Designing a minibinder against a Bacillaceae ImmA/IrrE family metallo-endopeptidase

The site on this ImmA/IrrE family metallo-endopeptidase poses a mixed chemical problem. Its helices and loops present isoleucine, valine and aromatic side chains alongside lysines and histidines, so a binder must cover greasy surface while accommodating charged and polar groups. Every structure and every effect on binding described here comes from computation, not experiment.

Target sequence: MPRSIKPQMLEGDSEELKQLLTDWISAIDIPVVFENTGSANGYYHLVDNYIAIHEERSTMQQLKTLVHEYAHHLLHRKNGGEFNTASTDIKESQAESVAFIVMAHYNFDTSKYSFPYVAGWSGDIDIIKKIGTDIVKCSHTIIEKLGAKEESKEVVTA

Starting binder, 83 residues: NELSEEEKERLVEEGVQVLLDIYDEMEGWDDEKLKALFPRNLVPLLAELFLRKFGRHSSEEERERMRDRIVRRVRRKIRRMNQ

Co-folded model of the target and the binder:
């Protein structure tokens, strides 16, 4: 029996999740804006160096999108990553992989995540090592950034 | 031109080693969740990327079989490292 394969939006809207989103935005070092991003859940604006997140998505989806777009900032800018000329499919697969790892690290349900299909690519075997190494290093960096902010806790005078 | 069985085995072993080398980058990290997620989700993706380039002369069916071999071997080796 054939099954319908559709992208699923992440669900979750609690005050605890909203506070977590605020904490995570404070922990990263580039601006984040909330707007109507159309059909996209968000984007990383390469030239102006900011993240846009769709204002109407659930908080859980917004958390995942934040990590996904921040991975583009860390990996796919001209001066920040060796794969800034990589194919779009590879870049999206890296960002989705990072988002999966970070969200799973925080014990969120990642069973509904899907990875984009990656067509062929050019390069030698060292490029595969770089693709994978960048994913694990980026994930580790993000987890440490988010953990350092968590330790500082929000203060009323801030 | 199609790869011989020996050439396919060499390609599979090369893919296994590349993926294990990436796993080794996490040596000394105290993030056990990240280490567990690598074989589950990243290894299949990276094996597919590897074979789209280096197994491109094989049929899709052969690449799927080689991919499955790479994934199983990497997962087994990582599991043994963690025992």
């Amino acid at each position: 029996m054939p099954r319908s394969i559709k992208p699923q939006m992440l669900e979750g809207d609690s005050e605890e999740l909203k506070q977590l989103l605020t904490d995570w935005i404070s922990a990263i070092d580039i601006p984040v804006v909330f707007e109507n991003t159309g059909s996209a859940n968000g984007y990383y604006h390469l030239v102006d160096n900011y993240i846009a997140i769709h204002e109407e998505r659930s908080t859980m989806q917004q958390l995942k999108t934040l990590v996904h777009e921040y991975a583009h900032h860390l990996l796919h800018r001209k001066n920040g990553g060796e794969f800034n000329t990589a194919s779009t499919d590879i870049k999206e697969s890296q960002a989705e992989s990072v988002a999966f790892i970070v969200m799973a690290h925080y014990n969120f349900d990642t069973s509904k995540y899907s990875f984009p299909y990656v067509a062929g690519w050019s390069g030698d075997i060292d490029i595969i090592k770089k693709i994978g190494t960048d994913i694990v290093k980026c994930s580790h960096t993000i987890i440490e950034k988010l953990g350092a902010k968590e330790e500082s806790k929000e203060v009323v005078t801030a | 031109n199609e790869l011989s069985e020996e050439e396919k085995e060499r390609l599979v072993e090369e893919g296994v080693q590349v993926l294990l080398d990436i796993y080794d980058e996490m040596e000394g990290w105290d993030d056990e969740k990240l280490k567990a997620l690598f074989p589950r989700n990243l290894v299949p993706l990276l094996a597919e990327l590897f074979l789209r380039k280096f197994g491109r002369h094989s049929s899709e069916e052969e690449r799927e079989r080689m991919r499955d071999r790479i994934v199983r071997r990497v997962r087994r080796k990582i599991r043994r490292m963690n025992q």

Each variant carries one mutation and is compared with the running best, initially the starting binder.

1. Binder Lys33, in helix 2, lies against target His105 and hydrogen-bonds to its backbone and to Asn107. Does mutating lysine 33 to glutamine hurt predicted binding? Result: No, it is essentially unchanged, and the running best stays. Gln33 still touches His105 but makes neither hydrogen bond, which suggests that those bonds and the positive charge are dispensable.

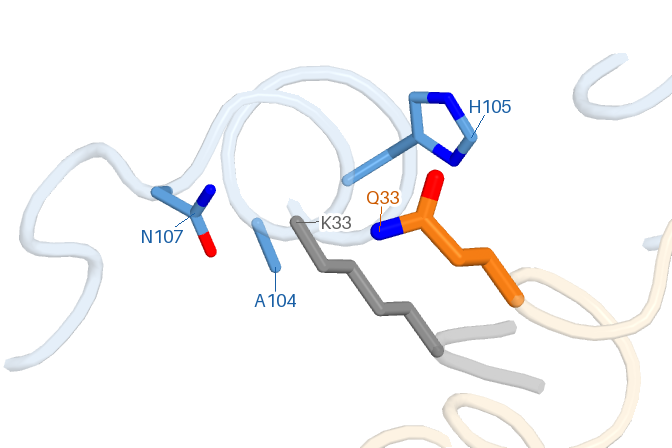
Lysine 33 to glutamine near target Ala104, His105 and Asn107, with the old side chain gray, the new one orange and target residues blue. Dashes in these pictures mark polar contacts in a single prediction; the description keeps to bonds found in a majority of the models.

2. Binder Leu45, in helix 2, only grazes target Ser97. Might the leucine 45 to threonine variant be expected to bind more poorly? Result: Yes, much poorer binding is expected. Thr45 meets target Phe100 and Ile101, while contacts shift elsewhere and binder Lys33 stops packing against His105. A short, polar, beta-branched residue may weaken the helix or change how it sits.

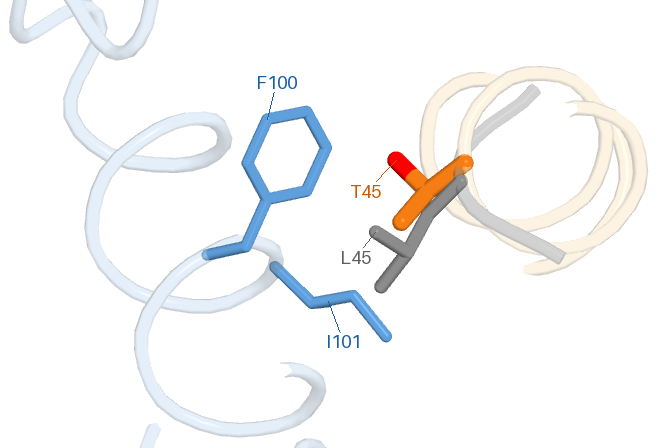
Leucine 45 to threonine near target Phe100 and Ile101, with the old binder laid onto the new pose.

3. Binder Lys33 retains its hydrogen bonds to the target's His105 backbone and Asn107. Does mutating lysine 33 to leucine render the binder less effective in the model? Result: Yes, far less effective. Leu33 touches His105 without hydrogen bonding. Glutamine loses the same bonds harmlessly, so the likelier problem is a branched, greasy side chain in a polar setting.

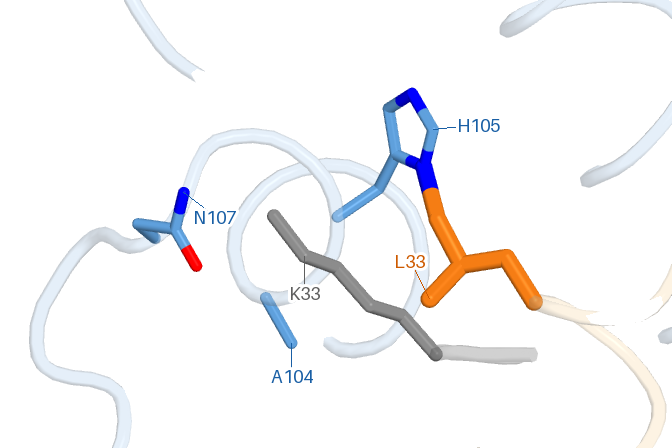
Lysine 33 to leucine near target Ala104, His105 and Asn107.

4. Binder Phe54, in helix 2, rests on target Trp121, Asp124 and Ile125. Is tighter or looser binding predicted after mutating phenylalanine 54 to lysine? Result: Neither, really, and the mutation is not kept. Lys54 touches only Ile125, so the ring's wider coverage appears to add little.

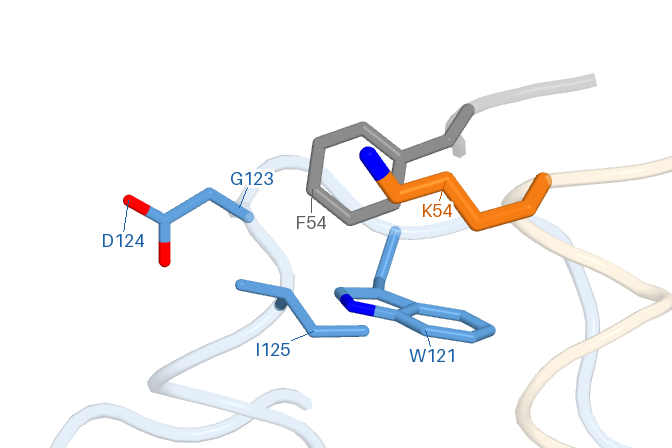
Phenylalanine 54 to lysine near target Trp121, Asp124 and Ile125.

5. Binder Ile22, in helix 1, sits against target Lys129 and Gly132. Does mutating isoleucine 22 to alanine hurt predicted binding? Result: Yes, severely. The variant cannot be placed reliably on the target, so its contacts are unknown. Glycine leaves a hollow on a helix surface, and alanine is probably too small to fill it.

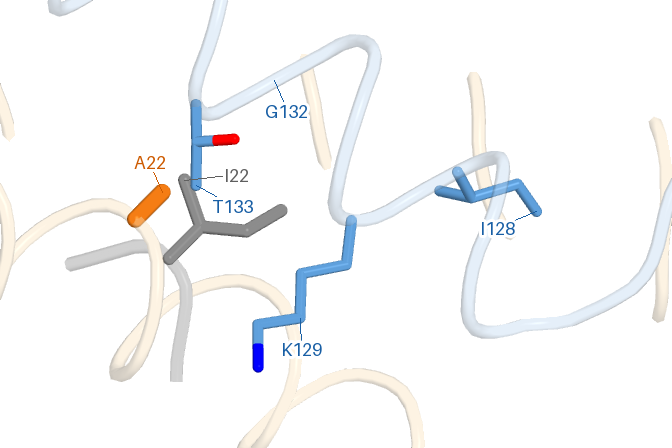
Isoleucine 22 to alanine near target Lys129 and Gly132.

6. Binder Val18, in helix 1, contacts target Ile125, Ile128 and Lys129. Might the valine 18 to tyrosine variant be expected to bind more poorly? Result: Yes, poorer binding is expected. Tyr18 reaches the same residues, but binder Phe38 loses target Val136. The large ring may crowd this spot and nudge the binder out of position.

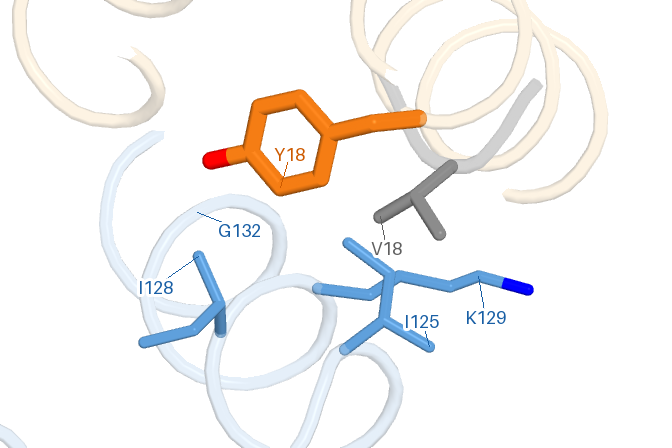
Valine 18 to tyrosine near target Ile125, Ile128 and Lys129.

7. Binder Ile22 spans target Lys129 and Gly132. Does mutating isoleucine 22 to threonine render the binder less effective in the model? Result: Yes, less effective. Thr22 keeps Gly132 but no longer reaches Lys129. Shorter and more polar, it seems to replace only part of isoleucine's packing, though it costs less than alanine.

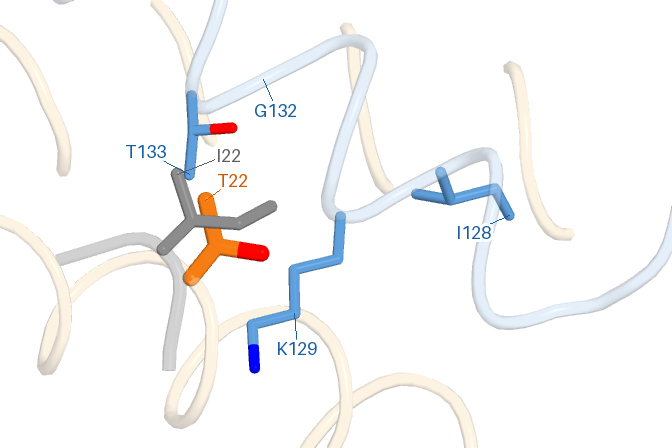
Isoleucine 22 to threonine near target Lys129 and Gly132.

8. Binder Asp31, in the loop between helices 1 and 2, lightly brushes target His105 and Ile143. Is tighter or looser binding predicted after mutating aspartate 31 to glutamate? Result: Looser. Glu31 has the same charge and still skims His105, and the contacts offer no clear explanation. Aspartate may be better at shaping the turn into helix 2.

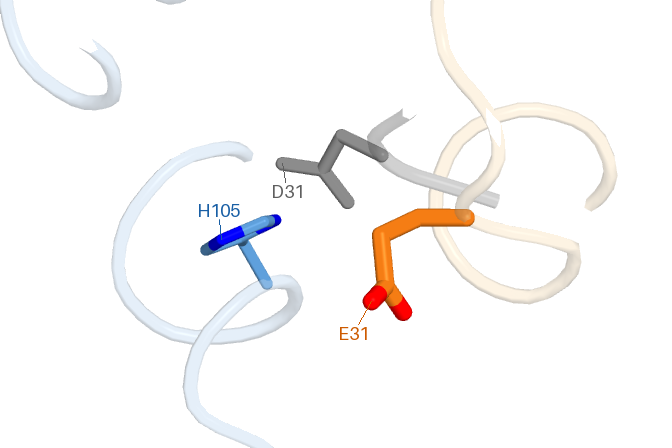
Aspartate 31 to glutamate near target His105, with the old binder laid onto the new pose.

9. Binder Ile22 covers target Gly132 and the neighboring Lys129. Does mutating isoleucine 22 to arginine hurt predicted binding? Result: Yes, greatly, and the model finds no trustworthy placement. A long, positive side chain probably suits neither the snug space nor the nearby lysine. All the substitutions here point to a need for medium-sized hydrocarbon.

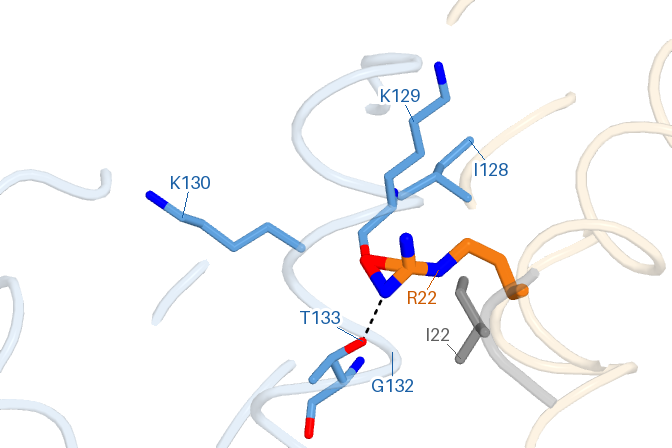
Isoleucine 22 to arginine near target Lys129 and Gly132.

10. Binder Val18 lies against target Ile125, Ile128 and Lys129. Might the valine 18 to alanine variant be expected to bind more poorly? Result: No; it should bind better, and it becomes the running best. Ala18 gives up Ile128 but keeps Ile125 and Lys129. Together with the tyrosine result, this suggests that a small side chain lets the helices settle together; alanine also favors helix formation.

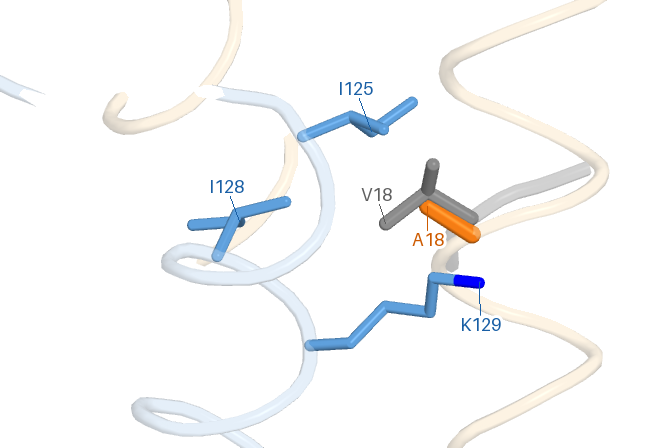
Valine 18 to alanine near target Ile125, Ile128 and Lys129.

11. In the running best, now carrying Ala18, Glu14 of helix 1 makes only glancing contact with target Ile125. Does mutating glutamate 14 to serine render the binder less effective in the model? Result: No; it is about equally effective and is not kept. Ser14 is just as peripheral. A backbone hydrogen bond between binder Leu49 and target Trp121 disappears at no evident cost.

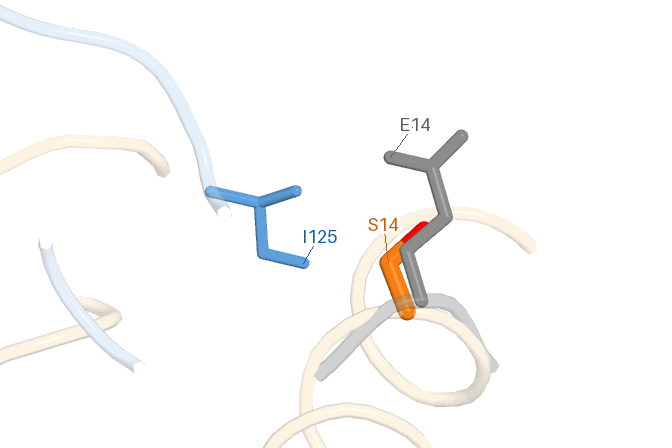
Glutamate 14 to serine near target Ile125.

12. Binder Leu46, in helix 2, rests on target Gly132. Is tighter or looser binding predicted after mutating leucine 46 to tyrosine? Result: Much looser. Tyr46 only skims Gly132 and Ile135. Despite some gains elsewhere, binder Leu42 loses target Ile135 and binder Phe50 loses target Ile128. The ring is probably too bulky for this central position and disturbs its neighbors.

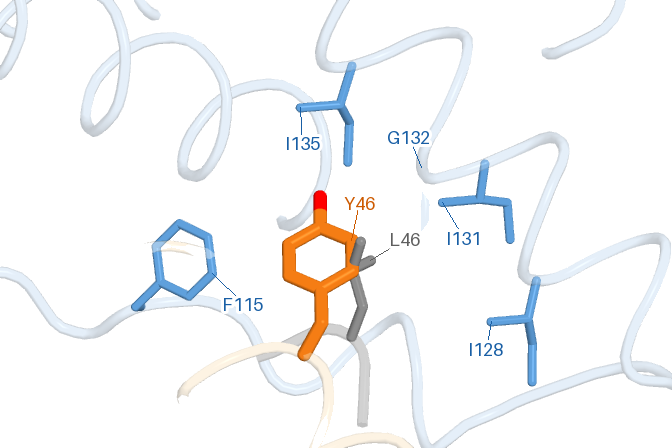
Leucine 46 to tyrosine near target Ile128, Gly132 and Ile135.

13. Binder Leu42, in helix 2, bridges target Ile101 and Ile135. Does mutating leucine 42 to valine hurt predicted binding? Result: No, it is essentially unchanged, and leucine stays. Val42 reaches only Ile101. Other contacts rearrange, and gains such as a hydrogen bond from binder Asp31 to target His140 may offset the losses.

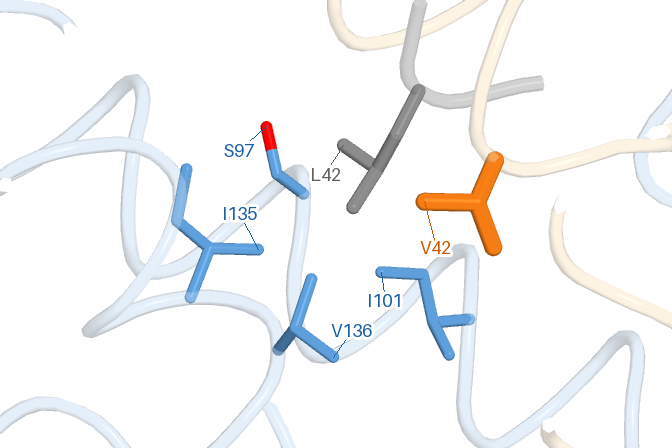
Leucine 42 to valine near target Ile101 and Ile135.

14. Binder Trp29, in the connecting loop, lies over target Val136, Lys137 and His140. Might the tryptophan 29 to phenylalanine variant be expected to bind more poorly? Result: No; it should bind better, and it becomes the running best. Phe29 keeps the same partners, while binder Leu34 gains target Ser139 and Ile143. The smaller ring may let this end of the binder nestle closer.

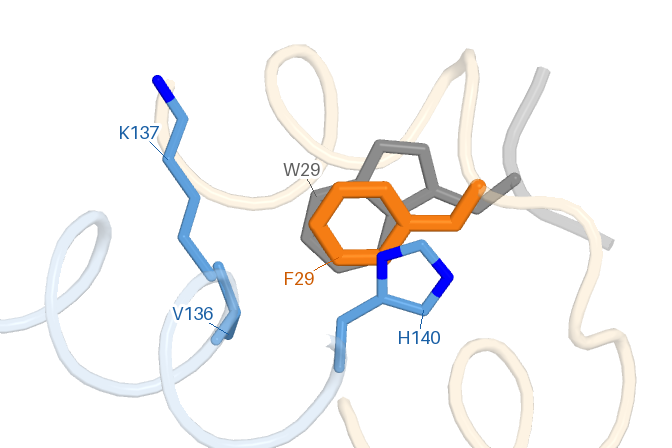
Tryptophan 29 to phenylalanine near target Val136, Lys137 and His140.

15. With Ala18 and Phe29 in place, binder Phe54 touches target Asp124 and Ile125. Does mutating phenylalanine 54 to methionine render the binder less effective in the model? Result: No; it is about equally effective, and phenylalanine stays. Met54 contacts Gly123 and Ile125. As with lysine, a flexible chain seems sufficient at this edge.

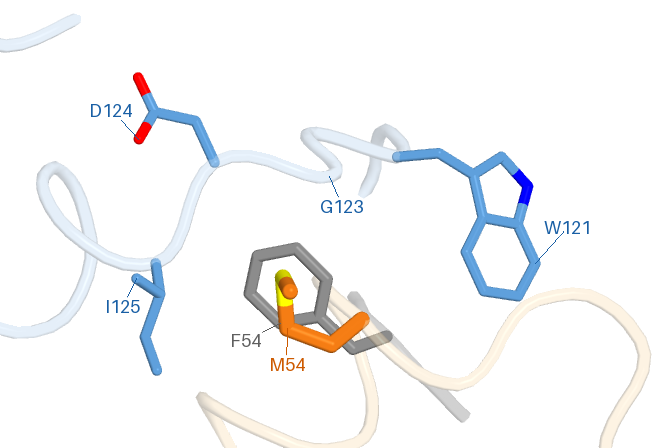
Phenylalanine 54 to methionine near target Gly123, Asp124 and Ile125.

16. Binder Phe29 covers target Val136, Lys137 and His140. Is tighter or looser binding predicted after mutating phenylalanine 29 to aspartate? Result: Far looser, with no dependable bound arrangement to inspect. Although Lys137 offers an opposite charge, a small carboxylate probably cannot replace the nonpolar cover that either aromatic ring provides.

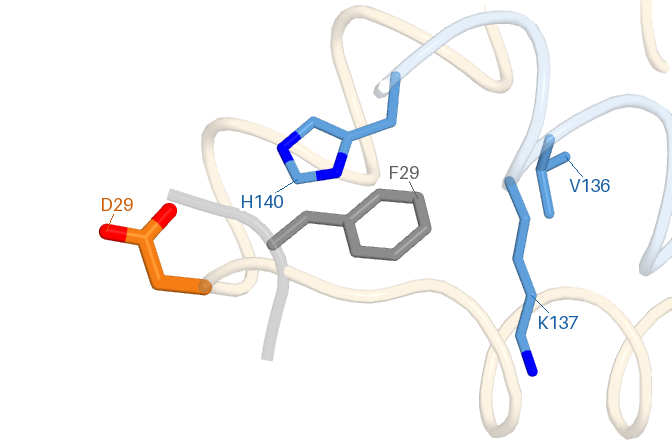
Phenylalanine 29 to aspartate near target Val136, Lys137 and His140, with the variant laid onto the earlier design's pose.

17. Binder Asp21, in helix 1, touches target Lys129 and forms a salt bridge with it. Does mutating aspartate 21 to isoleucine hurt predicted binding? Result: No, it is essentially unchanged, and aspartate stays. Ile21 still lies against Lys129, so the salt bridge appears either minor or replaceable by nonpolar packing.

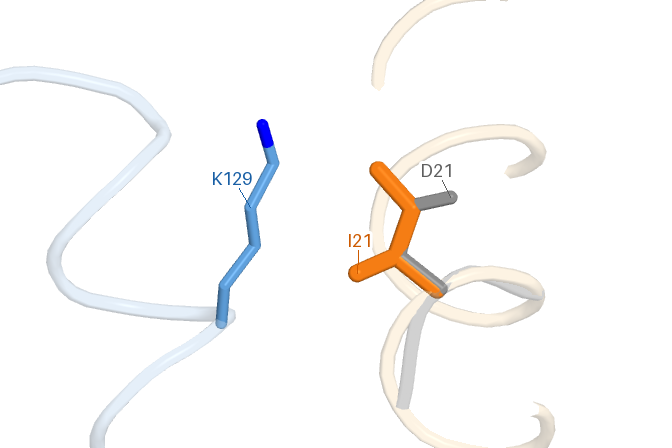
Aspartate 21 to isoleucine near target Lys129.

The best design overall carries valine 18 to alanine and tryptophan 29 to phenylalanine. It is predicted to bind far better than the starting binder, with a confidently modelled interface.

Final sequence: NELSEEEKERLVEEGVQALLDIYDEMEGFDDEKLKALFPRNLVPLLAELFLRKFGRHSSEEERERMRDRIVRRVRRKIRRMNQ

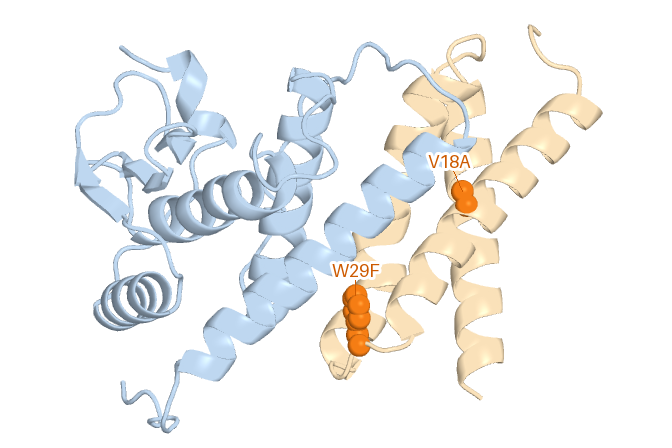
The whole final complex, with the target pale blue, the binder pale orange and the side chains that differ from the start as orange spheres.

For this target, the predictions favor closely fitted nonpolar side chains along its helix from Ile125 to Ile143. On the binder, that means isoleucine at 22 and leucine at 46 over target Gly132, a small alanine at 18, and an aromatic ring at 29, preferably phenylalanine. Binder Leu34, Leu37, Phe38, Leu49 and Phe50 extend the modelled packing, though their individual contributions are untested. The predictions also favor keeping Leu45 and Asp31, and a long polar residue at 33 beside target His105. Binder positions 14, 21, 42 and 54 tolerate the substitutions tried.

They argue against bulky rings at 18 or 46, small, polar or charged residues at 22, aspartate at 29, glutamate at 31, leucine at 33 and threonine at 45. Fit appears to matter more here than preserving any one of the hydrogen bonds or salt bridges tested.